Mutating an antibody Fv against a HigA antidote protein

The starting design was an antibody Fv modelled against a HigA family addiction module antidote protein from Acidobacteriota, with its loops lying along a target helix and the loop leading into it.

Target sequence: MLFNPSHPGEVLKDYLGDMTVKEAARRLGVTRSNLSRILNGRAGISAAMSMRLAKAMPYTSPEFWLKMQLNYDLSKAQKSRQPKIKPFPARPHKELASASI

Starting design: VH: QVQLLESGGKLVKPGGSLRLSCAASGFTFSDYYMIWIRQAPGKGLEWISYINPDGDRIIYADSLMGRFTISRDNAKNSLYLQMNSLRTEDTAVYYCARESLSLILGYLLANYIDHWGQGTLVTVSS VL: DIVMTQSPLSLPVTPGEPASISCRSSQSLFLGGVFFGPEWYLQKPGQSPQLLIYLTSNRYSGVPDRFSGSGSGTDFTLKISRVEAEDAGVYYCMQDMLHPYTFGGGTKVEIK

This is the structural model for those sequences.
């Protein structure tokens, strides 16, 4: 299912085209440092950033950016060594008896 | 059960205006993106517009040329489409639809249009 | 805009036989390690469209397992393993990766 997906910043870099990081950051209302970190894969696209990107590029949606970020984060987490975690002890719970998630 | 019921479709002369309504029930309307889609007689489906839950993010198909306005009233569980400067090419059945977002397999986000109304016919003819 | 091209336009099928419908997108619906669609809809005669498949291959709740979707990149297929009389209608693929959302032109399945 999950490959080594590119950081969603690579897609953003492609979508900015020839626009400079300085001008893009100004238009997005973020610092150049913040945007540069995203473009270079050193920071993720937050929910707040996804809203800004969707406003700046209306042919995208916040969900478009966040889906790519979720896939990247989970792929990275799955490749990391996993701690051993025991299931919580069973207990009666009203919501578990009736819930569907 | 989810229900969407469009109304307001009728015969209108070119250049006229018309407002369509969609009454929603069976779900928390204020949590969902809502969509208008139309289908000209004998033709395929055309997405027109959507509006987010808060009503502050709206996207239109460019083909509308600014003649249509989508809006919603979350207190009344209602979606609207104001259509102005109507043309014969706007003759179609207009569908109200709901877009859902869900997690599948516990980690994949999926968007899909899972409920459509029955449609309301707008005829633009001189 | 992303163009969705369906084939065939019309598909007569004998009851009990398989059917296959093709949809091609003008650009990849796989991006950043994510599949963005398409969805598949059936519009039965005189009815509004109904969702069959979302995100390329996932059957919507209540959809019979004779319906399956597959594909990648730009080429997608809806298959019906054994067509029934109630499957008649027009099938549409749709992409919702980018705005505007766009539908294929439709494939009319006729039971003969």
């Amino acid at each position: 299912m999950l490959f080594n997906p590119s950081h969603p910043g690579e897609v953003l870099k492609d979508y900015l085209g020839d626009m400079t990081v300085k001008e893009a950051a100004r238009r997005l209302g973020v610092t150049r440092s913040n945007l540069s970190r995203i473009l270079n894969g050193r920071a993720g696209i937050s929910a707040a950033m996804s809203m800004r990107l969707a406003k700046a590029m209306p042919y995208t949606s916040p969900e478009f950016w966040l889906k790519m970020q979720l896939n990247y984060d989970l792929s990275k987490a799955q490749k990391s060594r996993q701690p051993k975690i025991k299931p919580f002890p069973a207990r009666p719970h009203k919501e578990l008896a009736s819930a569907s998630i | 059960q989810v229900q969407l019921l469009e109304s307001g479709g009728k015969l209108v002369k070119p250049g006229g205006s018309l407002r369509l309504s969609c009454a929603a029930s069976g779900f928390t309307f204020s949590d969902y993106y809502m969509i208008w889609i139309r289908q000209a007689p004998g033709k395929g489906l055309e997405w027109i517009s959507y509006i987010n839950p808060d009503g502050d993010r709206i996207i239109y198909a460019d083909s509308l040329m600014g003649r249509f306005t989508i809006s919603r009233d979350n207190a009344k569980n209602s979606l609207y489409l104001q259509m102005n400067s109507l043309r014969t090419e706007d003759t179609a059945v207009y569908y109200c639809a709901r877009e859902s977002l869900s997690l599948i397999l516990g980690y994949l986000l999926a968007n899909y249009i899972d409920h459509w109304g029955q449609g309301t016919l707008v005829t633009v003819s001189s | 805009d992303i163009v969705m091209t369906q084939s065939p336009l019309s598909l007569p099928v004998t009851p009990g036989e398989p059917a296959s419908i093709s949809c091609r997108s003008s650009q990849s619906l796989f991006l950043g390690g994510v599949f963005f669609g398409p969805e598949w809809y059936l519009q039965k005669p005189g009815q509004s469209p109904q969702l069959l498949i979302y995100l390329t291959s996932n059957r919507y709740s209540g959809v019979p397992d004779r319906f399956s979707g597959s594909g990648s990149g730009t080429d997608f297929t809806l298959k019906i393993s054994r067509v029934e009389a109630e499957d008649a209608g027009v099938y549409y693929c749709m992409q919702d990766m980018l705005h505007p959302y766009t539908f294929g032109g439709g494939t009319k399945v006729e039971i003969k």

All structures and outcomes here were computed, not measured. Numbering is sequential along each chain and follows no antibody scheme. Binder residues carry VH or VL, and residues without a prefix belong to the target.

VL L31, VL F36, VL M97 and VL L98 gathered around F64, while VL V34 lay against K67, M68 and N71. VH R57 and VL H99 hydrogen-bonded to the backbone of the loop from P58 to T60. VH L109 and VH N111 met K67, and VH Y107 reached M1 and L74.

Round 1 tried VH L105I + VH N111Q + VL M97V + VL H99V, and the predicted effect on affinity was strongly detrimental. VH N111 had bonded to K67, VL M97 had touched F64, and VL H99 had held P58 and Y59. The variant could not be placed reliably, so which contacts suffered was unclear.

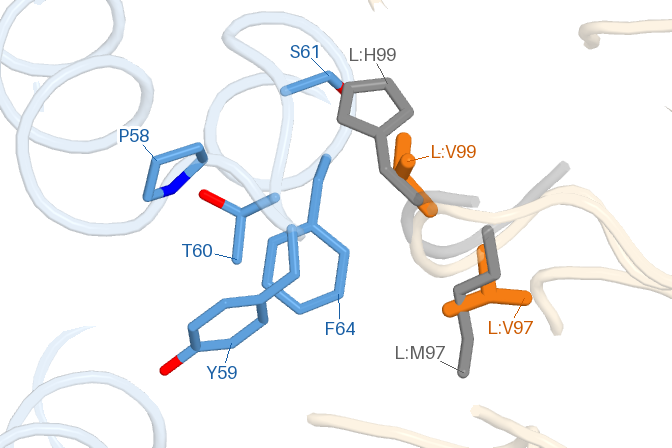
VL H99V and VL M97V near P58, Y59 and F64, with old side chains gray, new ones orange and target residues blue. These views use one predicted model apiece and draw its polar contacts as dashes; some don't hold up in repeat predictions, and the text doesn't count them.

In round 2, there was reason to expect that VH R57F + VH L105V + VH N111D + VL H99Y made binding weaker. No dependable pose emerged. Phenylalanine cannot reproduce the hydrogen bond from the VH R57 side chain to T60, one possible cost among the four mutations.

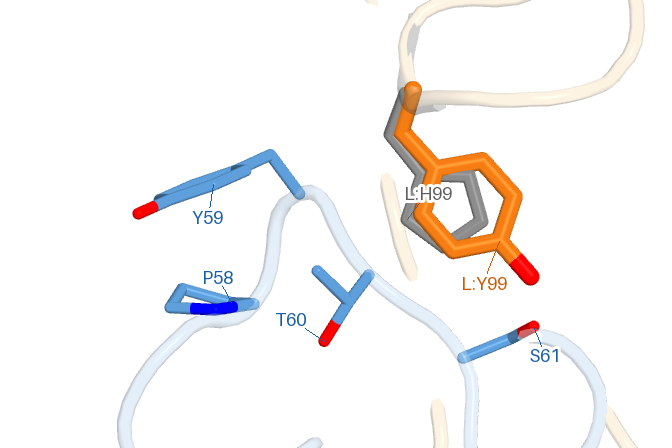
VL H99Y beside target residues P58 to S61.

In round 3, predicted binding with VH Y107F + VH A110D + VL G33F + VL H99Y worsened. VH D110 gained a salt bridge to K67 and VL F33 reached F3, P5 and S6, while VH F107 lost M1 and VL Y99 lost the bond to P58. New contacts did not guarantee a better design.

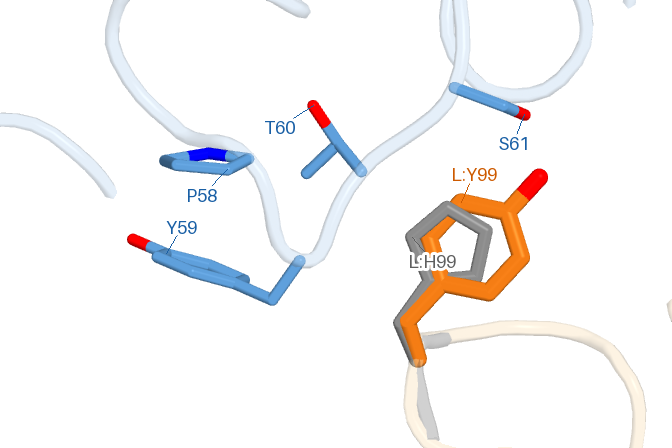
VL H99Y with P58, Y59, T60 and S61.

Introducing VL L31P + VL H99F in round 4 was expected to leave binding about intact. Proline only grazed V11 and F64, where leucine had packed. Phenylalanine gave up the bond to P58 but kept the backbone pairing with Y59, which uses no side-chain atoms. New backbone bonds to S6 and K67 may have offset the losses.

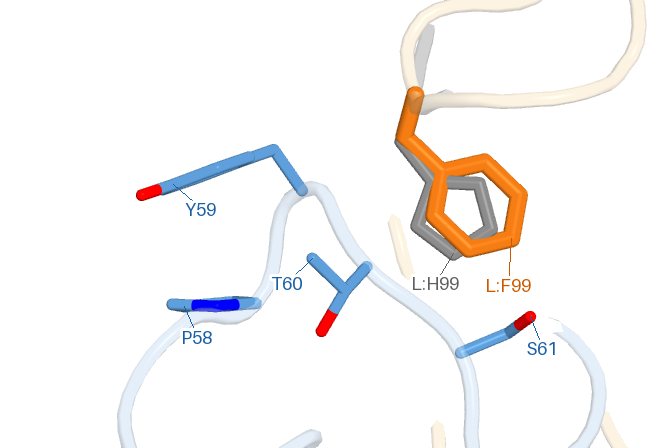
VL H99F beside the target loop from P58 to S61.

Under VL F36I + VL L98Q, in round 5, modelled binding was far worse. Both original residues had rested on F64. The pose became uncertain, but shrinking one and making the other polar plausibly spoiled that hydrophobic cluster.

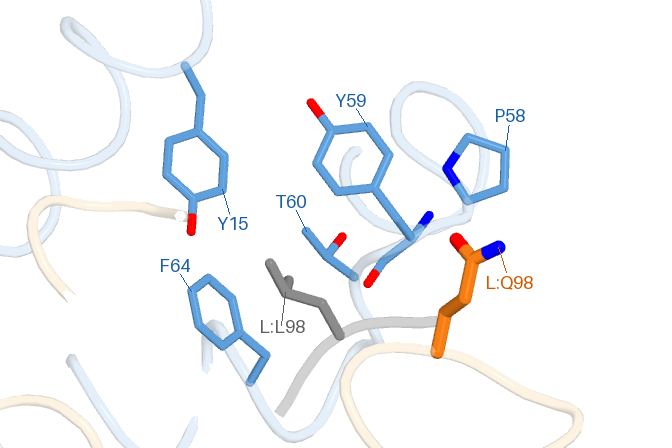
VL L98Q near Y15, Y59, T60 and F64.

Round 6 tried VH E99Q + VH L108D + VL H99F, with essentially no effect on affinity expected. Neither VH position engaged the target steadily before or after. VL F99 again kept Y59, and losing the bond from VH N111 to K67 appeared tolerable.

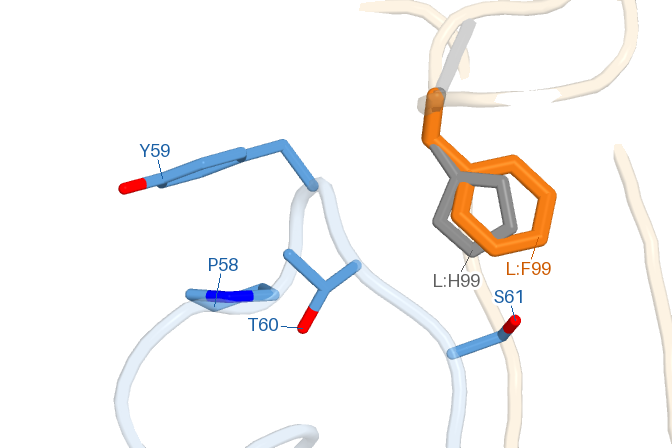
VL H99F with P58, Y59, T60 and S61.

In round 7, there was reason to expect that VH L109R + VH N111P made binding much weaker. VH L109 had lain against K67 and L70, and VH N111 had bonded to K67. Arginine may have repelled that lysine, or proline distorted the loop, but there was no trustworthy pose to decide.

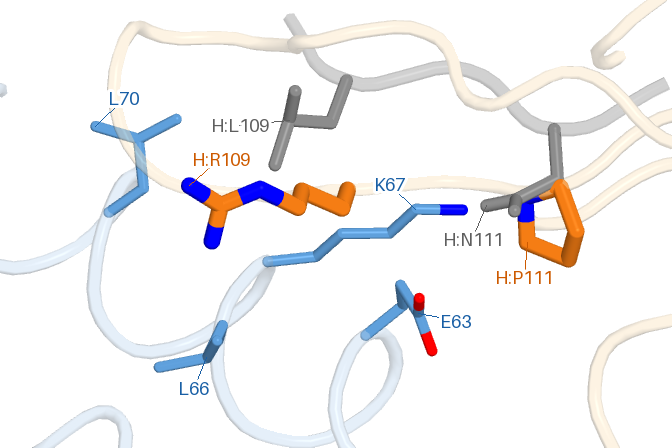
VH L109R + VH N111P laid onto the earlier design's pose, near E63, K67 and L70.

In round 8, predicted binding with VH Y33K + VH L108D + VL L31P + VL H99F improved, and this variant replaced the start as the running best. VH Y33 had only brushed E63, whereas lysine formed a salt bridge with it. VH D108 bridged to K67, where leucine had made no lasting contact, and the VL mutations behaved much as in round 4. Matching the helix's charges was a likely reason. Only VH Y33K was previously untried, but the aspartate had made no bridge in round 6, so the combination may have mattered.

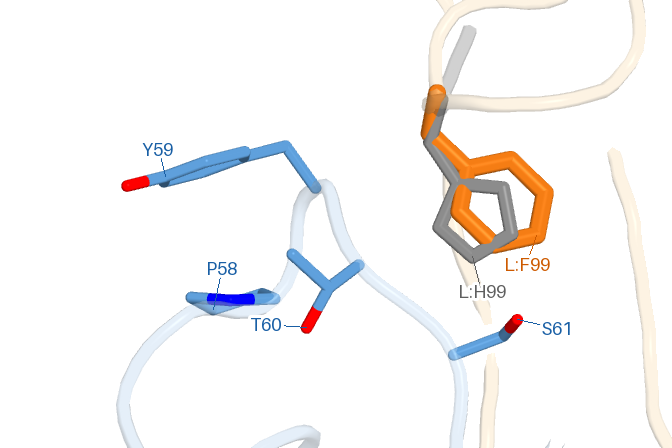
VL H99F next to target residues P58 to S61.

Introducing VH N111R + VL F36L + VL L55V + VL L98Q in round 9 was predicted to lower binding sharply. VH N111 and VL L55 had been marginal contacts, while VL F36 and VL L98 covered F64. No reliable pose was found, but the resemblance to round 5 pointed to the latter pair.

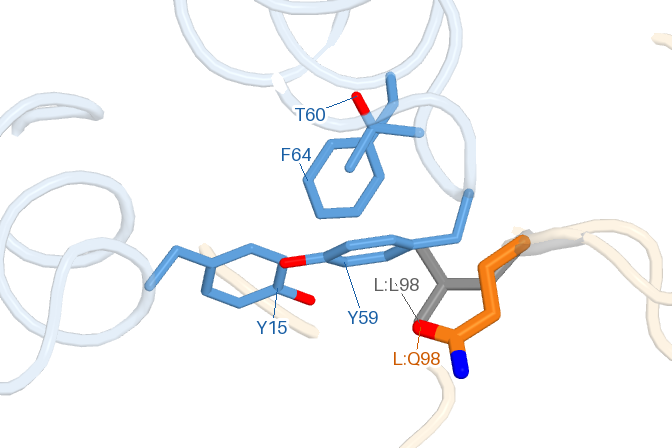
VL L98Q laid onto the earlier design's pose, near Y15, Y59, T60 and F64.

Under VL V34R + VL M97L, in round 10, modelled binding was worse. Leucine kept methionine's contact with F64, but arginine abandoned valine's place against K67, M68 and N71, and the binder shifted. A long, positive side chain probably fitted poorly beside the lysine.

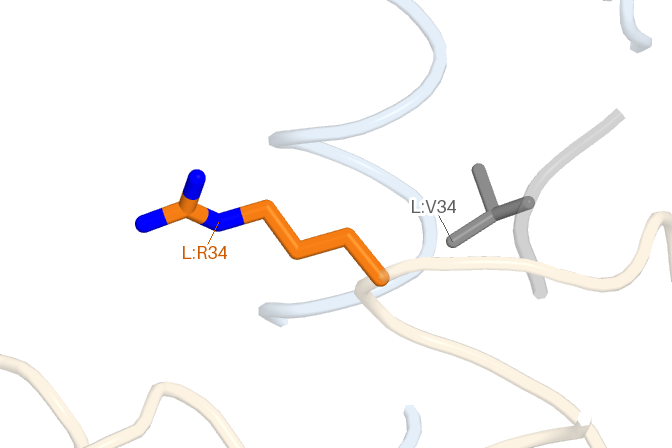
VL V34R with the old binder laid onto the new pose and no target residue close enough to draw.

Round 11 tried VH L109W + VL L55M, with no appreciable effect on affinity expected. Tryptophan kept the packing and backbone bond at K67 while trading L70 for E63, suggesting room for a larger hydrophobic residue. VL M55, like the leucine, only skimmed K67.

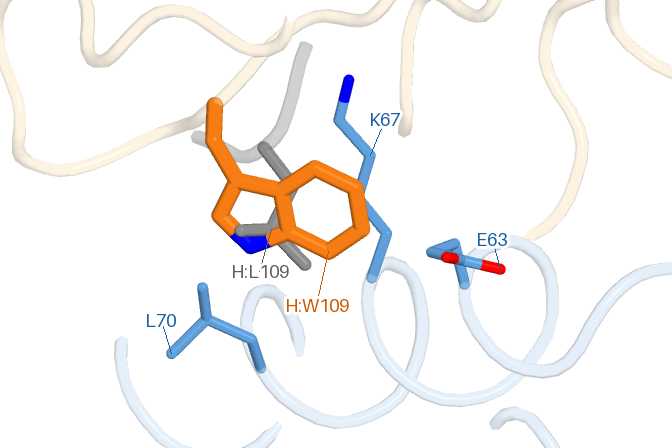
VH L109W beside E63, K67 and L70.

In round 12, there was reason to expect that VH I58K + VH L105N made binding stronger, and both joined the running best. Each swapped a hydrophobic side chain for a polar one, but neither position touched the target consistently before or after, so the contacts did not explain the gain.

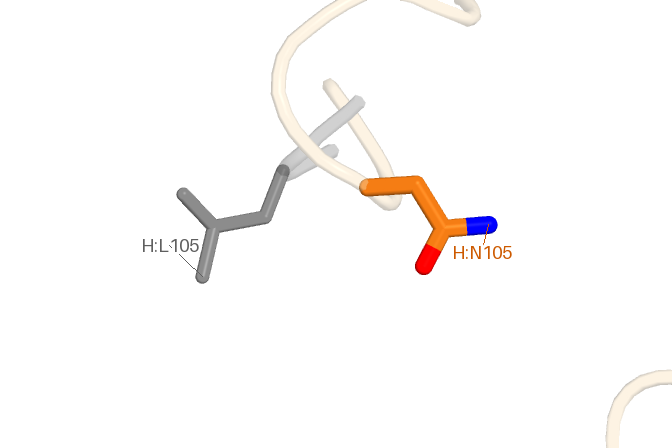
VH L105N, with no target residue close enough to draw.

In round 13, predicted binding with VH E99Q + VL G33R + VL F35Q improved, and all three were carried forward. Where glycine had lacked a stable contact, VL R33 hydrogen-bonded to the backbone of F3 and N4. VH Q99 stayed out of contact, and VL Q35 kept the backbone bond to K67. VH Y107 also gained L2, and VL F30 gained F3, so a better hold on the target's N-terminal loop was a plausible cause.

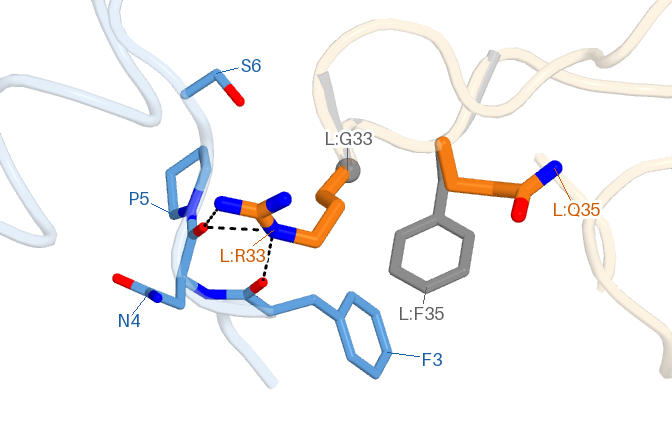
VL G33R and VL F35Q, with target residues F3 to S6.

Introducing VH L101N + VL R33Y in round 14 was predicted to lower binding greatly. Asparagine lost leucine's packing against E63, and tyrosine merely brushed the loop that arginine had bonded. VH D108 also lost its salt bridge to K67 and its bond to N71, so the damage may have been partly indirect.

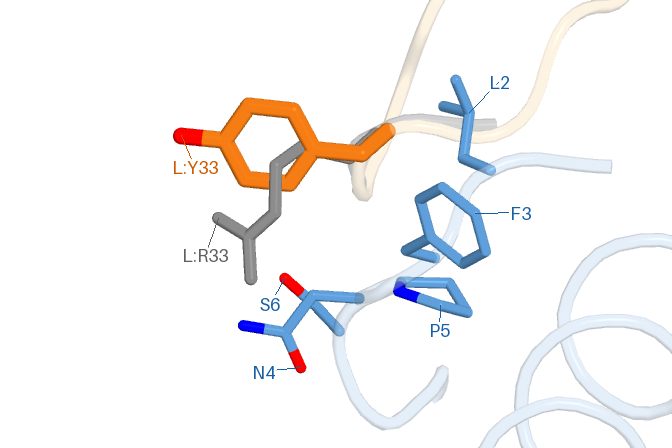
VL R33Y beside target residues L2 to S6.

Under VH D108Q + VL R33G, in round 15, modelled binding was worse. Neutral glutamine could not keep the salt bridge to K67 and only grazed N71, while glycine lost the bonds to F3 and N4. Either loss could have been responsible.

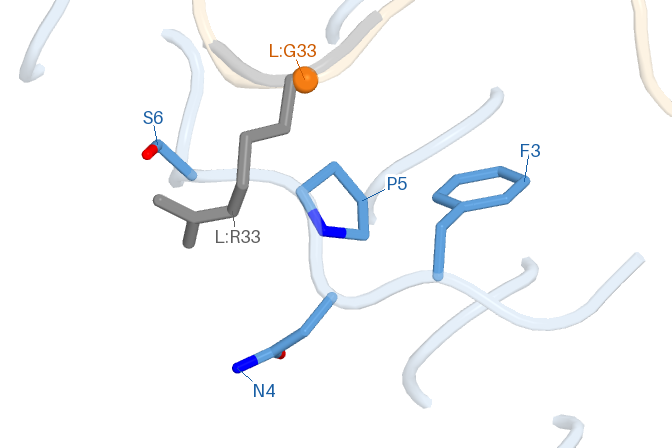
VL R33G beside F3, N4, P5 and S6.

Round 16 tried VH R57Y + VH D108I + VL P31F + VL V34Y, and the predicted effect on affinity was severely detrimental. It removed the arginine bonded to the backbone of A54, P58 and T60 and the aspartate paired with K67, and added bulky rings near M68. With the pose unresolved, lost bonds and crowding were both possible.

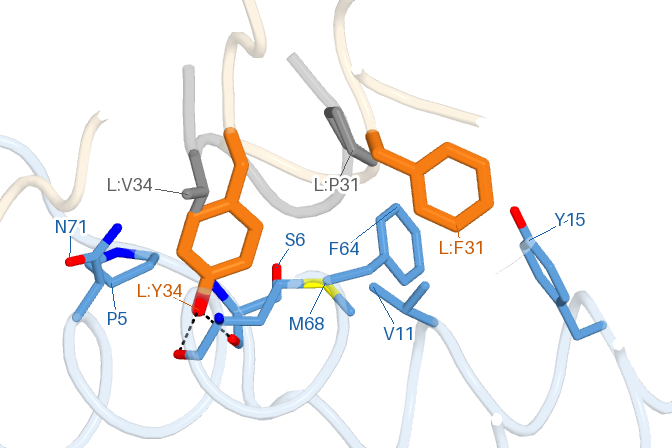
VL V34Y and VL P31F near V11, F64, M68 and N71.

In round 17, there was reason to expect that VH L101E + VH L103I + VH N105I made binding weaker. Glutamate lost leucine's contact with E63, perhaps through repulsion between like charges. VH I103 lost a faint touch on L70, VH I105 remained unengaged, and VH D108 no longer bonded to N71.

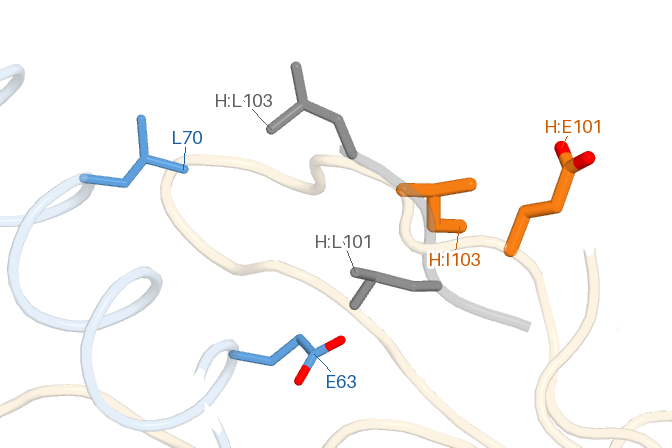
VH L101E and VH L103I near E63 and L70.

The overall best came from round 13 and carried VH Y33K + VH I58K + VH E99Q + VH L105N + VH L108D + VL L31P + VL G33R + VL F35Q + VL H99F. Its predicted binding was far better than the start's, with moderate confidence in the modelled interface.

Final design: VH: QVQLLESGGKLVKPGGSLRLSCAASGFTFSDYKMIWIRQAPGKGLEWISYINPDGDRKIYADSLMGRFTISRDNAKNSLYLQMNSLRTEDTAVYYCARQSLSLINGYDLANYIDHWGQGTLVTVSS VL: DIVMTQSPLSLPVTPGEPASISCRSSQSLFPGRVQFGPEWYLQKPGQSPQLLIYLTSNRYSGVPDRFSGSGSGTDFTLKISRVEAEDAGVYYCMQDMLFPYTFGGGTKVEIK

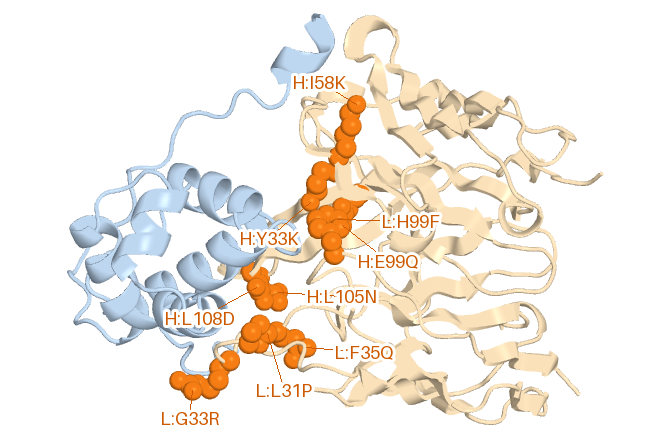
The whole final complex, with the target pale blue, the binder pale orange and side chains that differ from the start as orange spheres.

Mutations always came in groups, so preferences at single positions remained inferences. The predictions favored a hydrophobic center over F64 and M68, built from aromatic VL F36, aliphatic VL L98 and small VL V34. Around it they favored complementary charges, VH K33 for E63 and VH D108 for K67, supported by hydrophobic VH L101 and VH L109. Arginines at VH 57 and VL 33 suited the target's backbone, while histidine or phenylalanine at VL 99 served against Y59. The predictions disfavored shrinking or adding polarity to the cover over F64, replacing those arginines with aromatic rings, and placing like charges beside E63 or K67.